A minibinder against a Vibrio MmcQ/YjbR family protein

The starting design was a 63-residue minibinder that lay across its target, an MmcQ/YjbR family DNA-binding protein from an unclassified Vibrio, with three helices and a strand. All structures and binding outcomes described here were computed, not measured.

Target: DALVFKGKGKMFAISAERGGREYVSVKVKPEDGEVLTSQFIDITPGYHLNKRHWVTVYFNGDAEDGLIQDLCERSYDLVVAKLPKAQRTLLGH

Starting design: PPPFRFPEGVPLTLALIREFLTRLIGPDGRIERFSNEEIRRARAAAGPDDSPVDERLADAADQ

A model of the two together, with the target as the first chain:
Amino acid sequence: DALVFKGKGKMFAISAERGGREYVSVKVKPEDGEVLTSQFIDITPGYHLNKRHWVTVYFNGDAEDGLIQDLCERSYDLVVAKLPKAQRTLLGH
Amino acid sequence: PPPFRFPEGVPLTLALIREFLTRLIGPDGRIERFSNEEIRRARAAAGPDDSPVDERLADAADQ
């Protein structure tokens, strides 16, 4: 099964399995997506997603788990970027 | 909330990433499940032009 994760009504991550491999697809800046897909075998353009704005990251490949976690956090931030900056300011900016 | 860390020495799995993502979105976030059959059917109907099937599927589920 696939699980789709939404923040503020916007999808930022989809987790699923393809051909025996588990993956997460996340939103990226297009320029970051180009770098990631060129440098990692196991990061590919978004599978059945906008390939300029999404990448698919397969688990247990050449992308370390910390990078996968960071990409999920970055995707969440991109999707909810329209949140008021006041919350960040109150938290110590 | 404190950062969630993946367990060391344990291979990443769907269960672990999903637990992390669930914590990331918090109580106001939404999680939508699609069966492999639903996804396969939607992707086949989209054809070879590789339209963003998974985004359209997720939008339809909000209805």

The binder's first helix covered a largely hydrophobic surface that included target Phe5, Phe12, Phe59 and Cys72. Its strand paired with the target backbone at Ala2, Val4 and Lys6. Its third helix and the preceding loop rested against the target loop running from His48 to Lys51.

The first mutant was P3F+E32I+D54F. Binder Pro3 had no steady contact, Glu32 paired with target Val4 and formed a salt bridge with Lys6, and Asp54 lay against target Ile14, His48 and Leu49. The mutant ranked better and became the baseline. Phe3 grazed the target, Ile32 kept the strand pairing without the salt bridge, and Phe54 reached target Ala2 as well. Replacing a carboxylate with an aromatic ring among nonpolar side chains plausibly helped, though no mutation was tested alone.

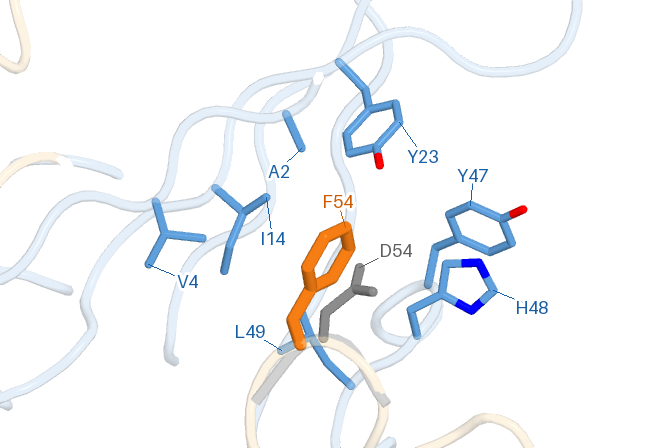
D54F beside target Ala2, Ile14, His48 and Leu49, with the old side chain gray, the new one orange and target residues blue. Here and below, any dashes link polar atoms that lie close in one sampled model; a bond that most other predictions lack is treated as absent in the text.

In N36D+P52N, the outgoing Asn36 had only brushed target Asp1, as Pro52 had target His48. Predicted binding was improved, and both mutations were carried forward. Asp36 hydrogen-bonded to the backbone of target Asp1 despite their like charges, while Asn52 stayed peripheral. Binder Asp50 gained a hydrogen bond to the target His48 backbone, perhaps because removing proline let the loop adjust.

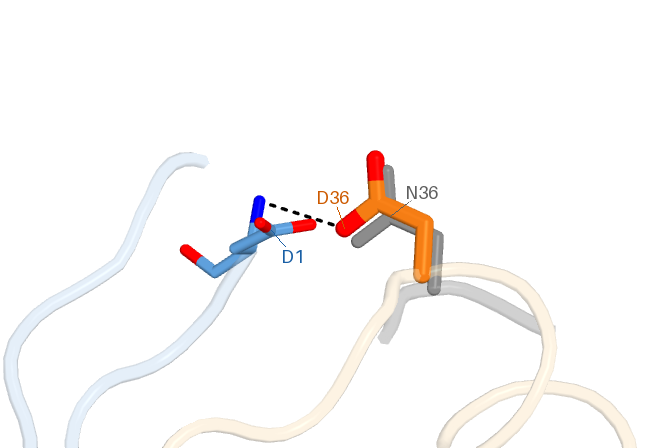
N36D beside target Asp1.

I25M+E55D changed Ile25, which sat against target Phe5 and Phe12, and Glu55, which skimmed target Met11. It came out behind in the prediction and was dropped. Met25 met the same rings and Asp55 settled onto Met11, but binder Leu21 left target Phe12 and binder Asp50 lost its hydrogen bonds to target His48. New backbone bonds further along the loop apparently did not compensate.

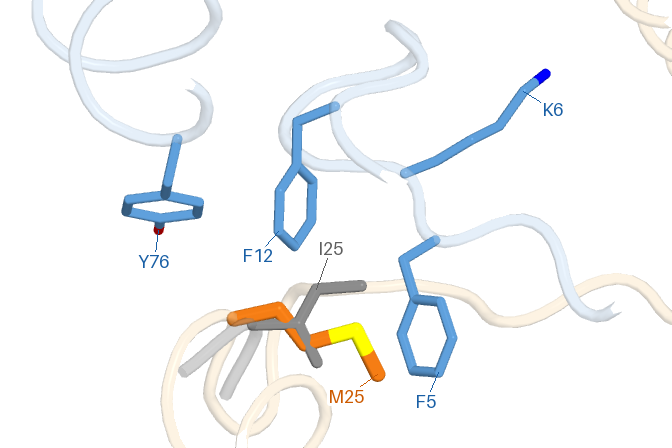
I25M near target Phe5, Phe12 and Tyr76.

I25M+D50S+F54L combined that methionine with changes to Asp50, which bonded to target His48, Leu49 and Lys51, and Phe54, which touched target Ala2, Ile14, His48 and Leu49. Predicted binding was far weaker, so the baseline stood. Met25 retained its neighbors, Ser50 gave up the hydrogen bonds and salt bridge, and Leu54 fell short of Ala2. Either loss could have contributed.

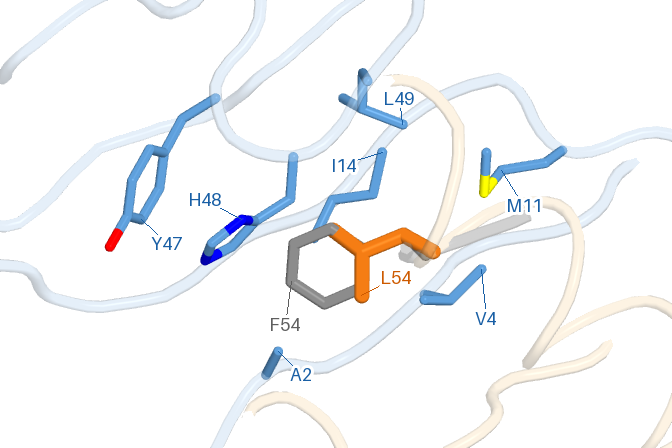
F54L among target Ala2, Ile14, His48 and Leu49.

F6L+N52P+A58S replaced Phe6, which lay on target Asp65 and Gln69, Asn52, at the edge of target His48, and Ala58, against target Met11. This mutant ranked far worse and was discarded. It could not be placed reliably on the target, so there were no contacts to explain the result.

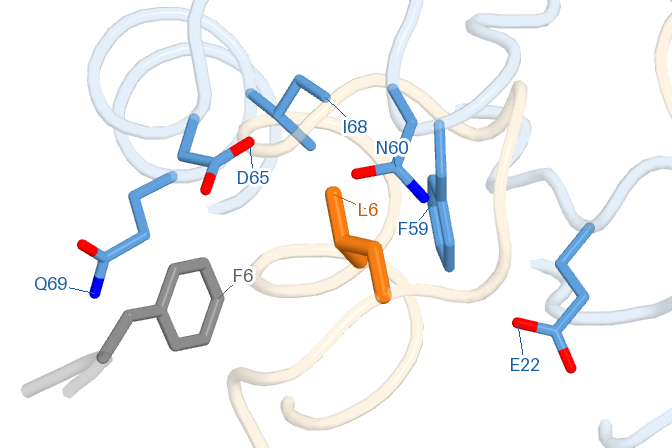
F6L laid onto the earlier design's pose, near target Asp65, Ile68 and Gln69.

I25L+V53G altered Ile25, on target Phe5 and Phe12, and Val53, which held target His48 through both packing and a backbone hydrogen bond. The modelled interface deteriorated sharply, and neither mutation was kept. Leu25 lost Phe5, Gly53 kept only the backbone bond, and binder Asp50 let go of the His48 backbone. Glycine removes a side chain and favors flexibility, so it may have loosened the start of the third helix.

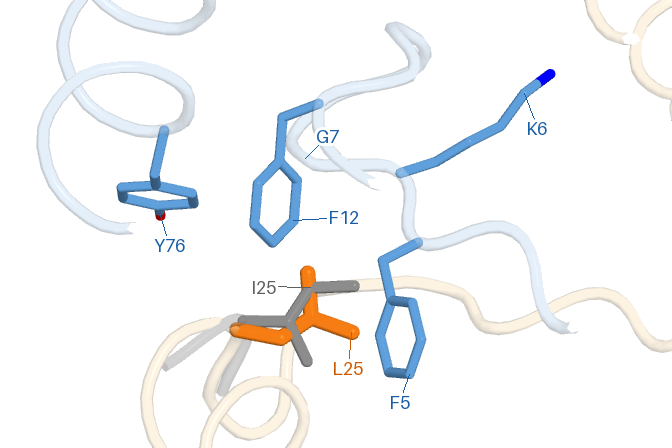
I25L near target Phe5, Phe12 and Tyr76.

Next came F6E+L21I+D50N. Phe6 had rested on target Asp65 and Gln69, Leu21 on target Phe5, Phe12, Ala13 and Cys72, and Asp50 on the target's His48 loop. Predicted binding was reduced, leaving the baseline in place. Glu6 scarcely reached Asp65, a like charge, Ile21 lost Ala13, and Asn50 merely leaned on His48. Poorer packing and the loss of polar bonds probably both played a part.

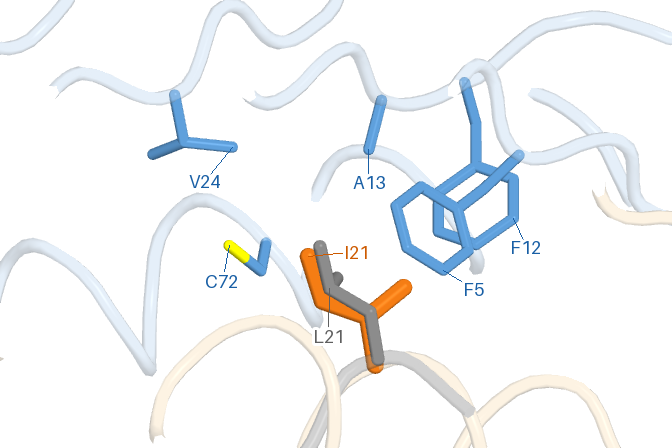
L21I among target Phe5, Phe12, Ala13 and Cys72.

V10I+I17L+D62Q involved Val10, in slight contact with target Asp65, Ile17, against target Val24 and Phe59, and Asp62, salt-bridged to target Lys6. Predicted binding was essentially unchanged, and the mutations were not adopted. Ile10 and Leu17 reproduced the old contacts, whereas Gln62 lost the salt bridge, which suggested that this charge pair was dispensable.

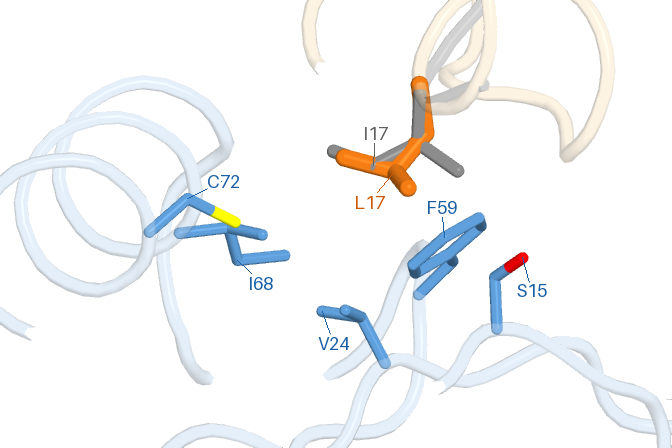
I17L near target Val24 and Phe59.

I25M+A58S changed Ile25, on target Phe5 and Phe12, together with Ala58, on target Met11. The pair came out ahead in the prediction and became the baseline. Met25 kept both rings, although binder Leu21 and Leu24 slipped off Phe12. Ser58 added a hydrogen bond to target Lys6, and binder Phe54 extended its contacts to target Val4 and Met11. These additions may explain the gain, but each mutation had also appeared in poorer mutants, so neither could be credited alone.

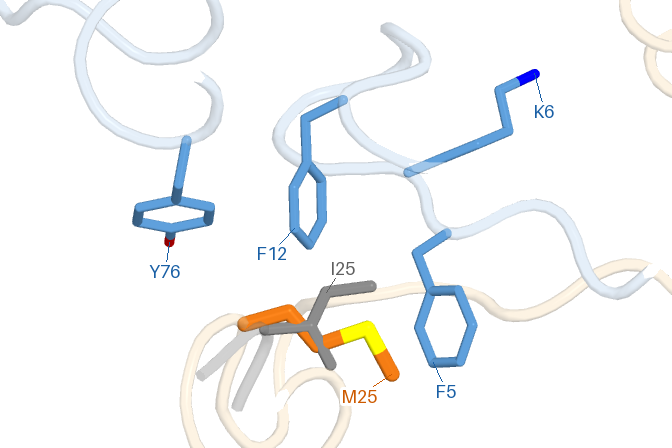
I25M beside target Phe5, Lys6 and Phe12.

In I32V+D36N, the residues replaced were Ile32, paired with target Val4 and touching Lys6, and Asp36, hydrogen-bonded to target Asp1. The mutant ranked about the same, and the baseline was retained. Val32 preserved the strand pairing but lost Lys6, and Asn36 lost the hydrogen bond. Both side-chain contacts therefore seemed minor.

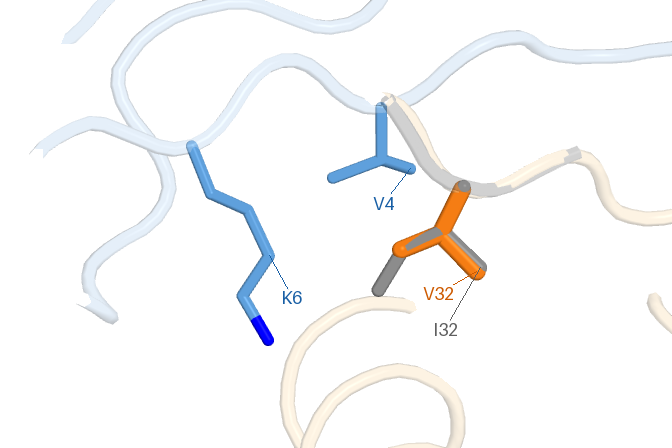
I32V beside target Val4 and Lys6.

V53I+D62N modified Val53, on target His48, and Asp62, the charged partner of target Lys6. The modelled interface deteriorated, and the mutant was set aside. Ile53 kept its contacts, Asn62 lost the salt bridge, and binder Asp50 lost bonds to the backbone of target His48 and Leu49. Since losing that salt bridge had been tolerated earlier, disturbance of the loop by the bulkier isoleucine seemed the likelier cause.

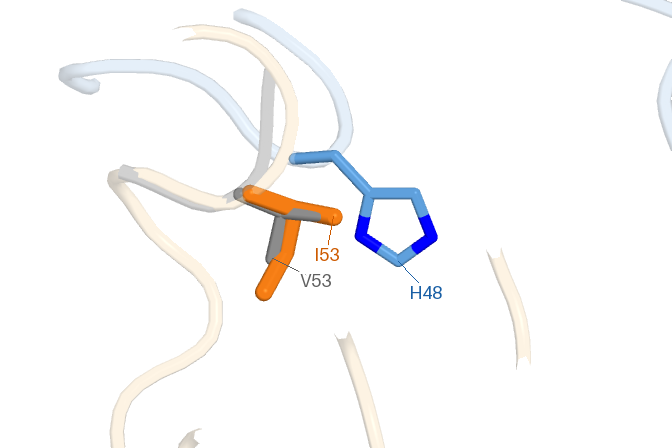
V53I beside target His48.

S51L+E55A replaced Ser51, whose backbone bonded to target Asn50, and Glu55, which just reached target Met11. It ranked worse and was not kept. Leu51 bonded to target Leu49 instead and touched target Lys51, while Ala55 remained marginal. Binder Asp50 came away from target His48, suggesting that the loop had shifted into a less favorable arrangement.

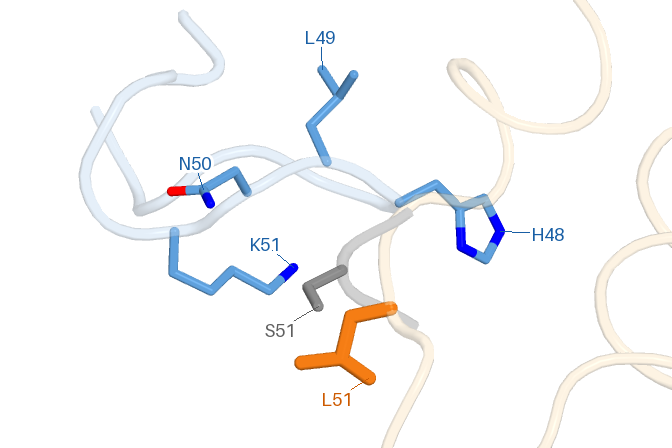
S51L along target His48, Leu49, Asn50 and Lys51.

I39K+F54L changed Ile39, loosely near target Ala2 and His48, and Phe54, now surrounded by target Ala2, Val4, Met11, Ile14, His48 and Leu49. Predicted binding was greatly reduced, and the baseline held. Lys39 lay against Ala2, but Leu54 touched only Ile14 and His48, and both it and binder Asp50 lost their hydrogen bonds to His48. Leucine probably underfilled the pocket.

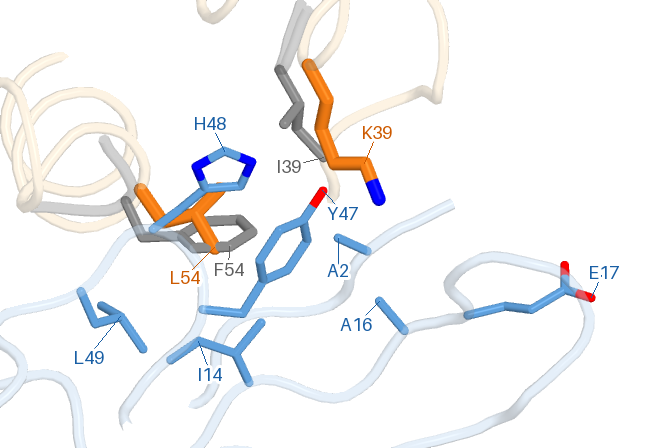
F54L and I39K near target Ala2, Ile14, His48 and Leu49.

I31V+F54L shortened Ile31, which sat on target Leu3 and Phe5, and again replaced the pocket-filling Phe54. This mutant fell far behind in the prediction and was dropped. Val31 kept both neighbors, whereas Leu54 lost target Ala2, Val4 and Met11, and binder Asp50 again lost its hydrogen bonds to target His48. That pointed to the missing ring as the main cost.

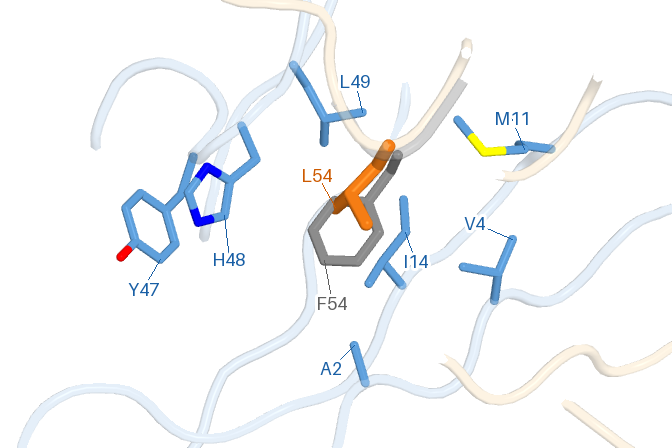
F54L among target Ala2, Val4, Met11 and Ile14.

P11A+R18I+F54I altered Pro11, at the fringe of target Asn60, Arg18, which lay on target Leu3 and Phe5 and hydrogen-bonded to Ser15, and Phe54 in its pocket. Predicted binding was weaker, so nothing was carried forward. Ala11 stayed marginal, Ile18 kept the packing without the hydrogen bonds, and Ile54 lost target Ala2, Val4 and Met11. An underfilled pocket was again plausible, but the contacts did not clearly explain why the drop was smaller than with leucine.

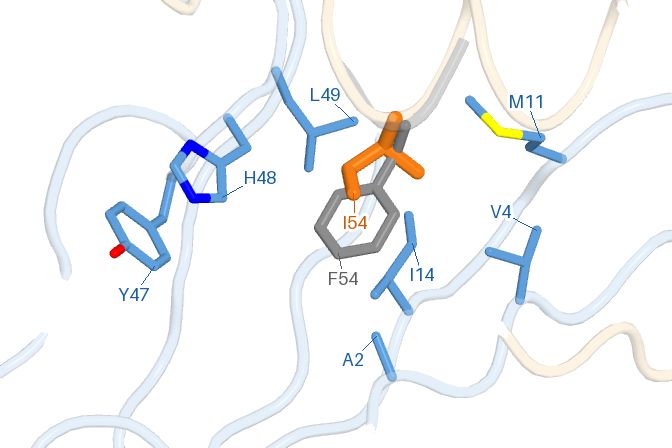
F54I among target Val4, Met11, Ile14 and His48.

S51P+F54L changed Ser51, backbone-bonded to target Asn50, and Phe54, seated between the target's strands and its His48 loop. The mutant ranked far worse and was rejected. Pro51 switched its backbone bond to target Leu49, binder Asp50 parted from target His48, and Leu54 lost target Ala2, Val4 and Met11. Every mutant containing F54L had fared far worse, whatever accompanied it, which implicated that mutation although it was never tried alone.

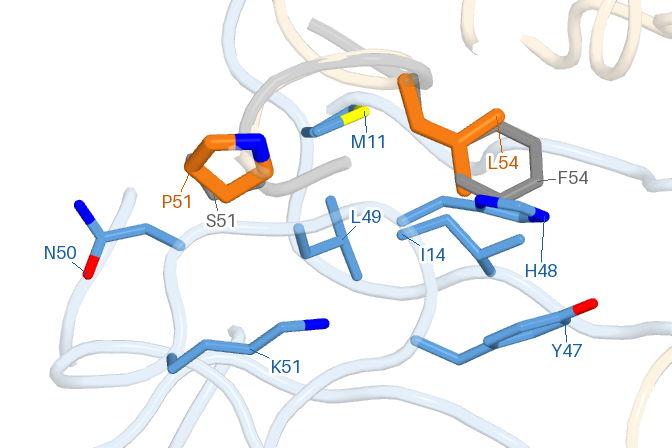
F54L and S51P near target Ile14, His48, Leu49 and Asn50.

The best design overall was P3F+I25M+E32I+N36D+P52N+D54F+A58S. It ranked far better than the starting design, and its interface was predicted with confidence.

Final design: PPFFRFPEGVPLTLALIREFLTRLMGPDGRIIRFSDEEIRRARAAAGPDDSNVFERLSDAADQ

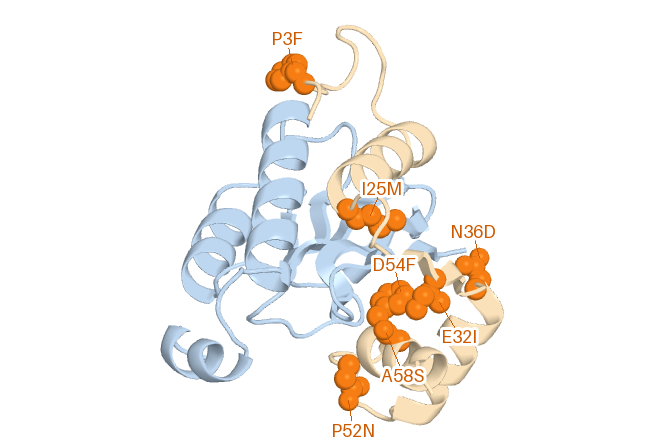
The whole final complex, with the target pale blue, the binder pale orange and side chains that differ from the start as orange spheres.

The predictions most consistently favored phenylalanine at binder position 54, filling the pocket formed by target Ala2, Val4, Met11, Ile14, His48 and Leu49. They also favored an undisturbed grip on the adjoining target loop, with binder Asp50 supplying hydrogen bonds and charge, Ser51 a backbone bond and Val53 compact packing. Every poorer mutant that could be placed on the target had lost at least one hydrogen bond at position 50.

Elsewhere, the favored binder kept its strand pairing through positions 30, 32 and 34, hydrophobic side chains at 6, 17, 21 and 25, Arg18 bonded to target Ser15, and a small residue at 58, where serine could reach target Lys6. Most of these preferences rested on combined mutations or on contacts alone. Positions 10, 17, 32 and 36 tolerated conservative changes. The predictions argued against aliphatic replacements at 54, glycine or extra bulk at 53, neutral residues at 50, and leucine or proline at 51.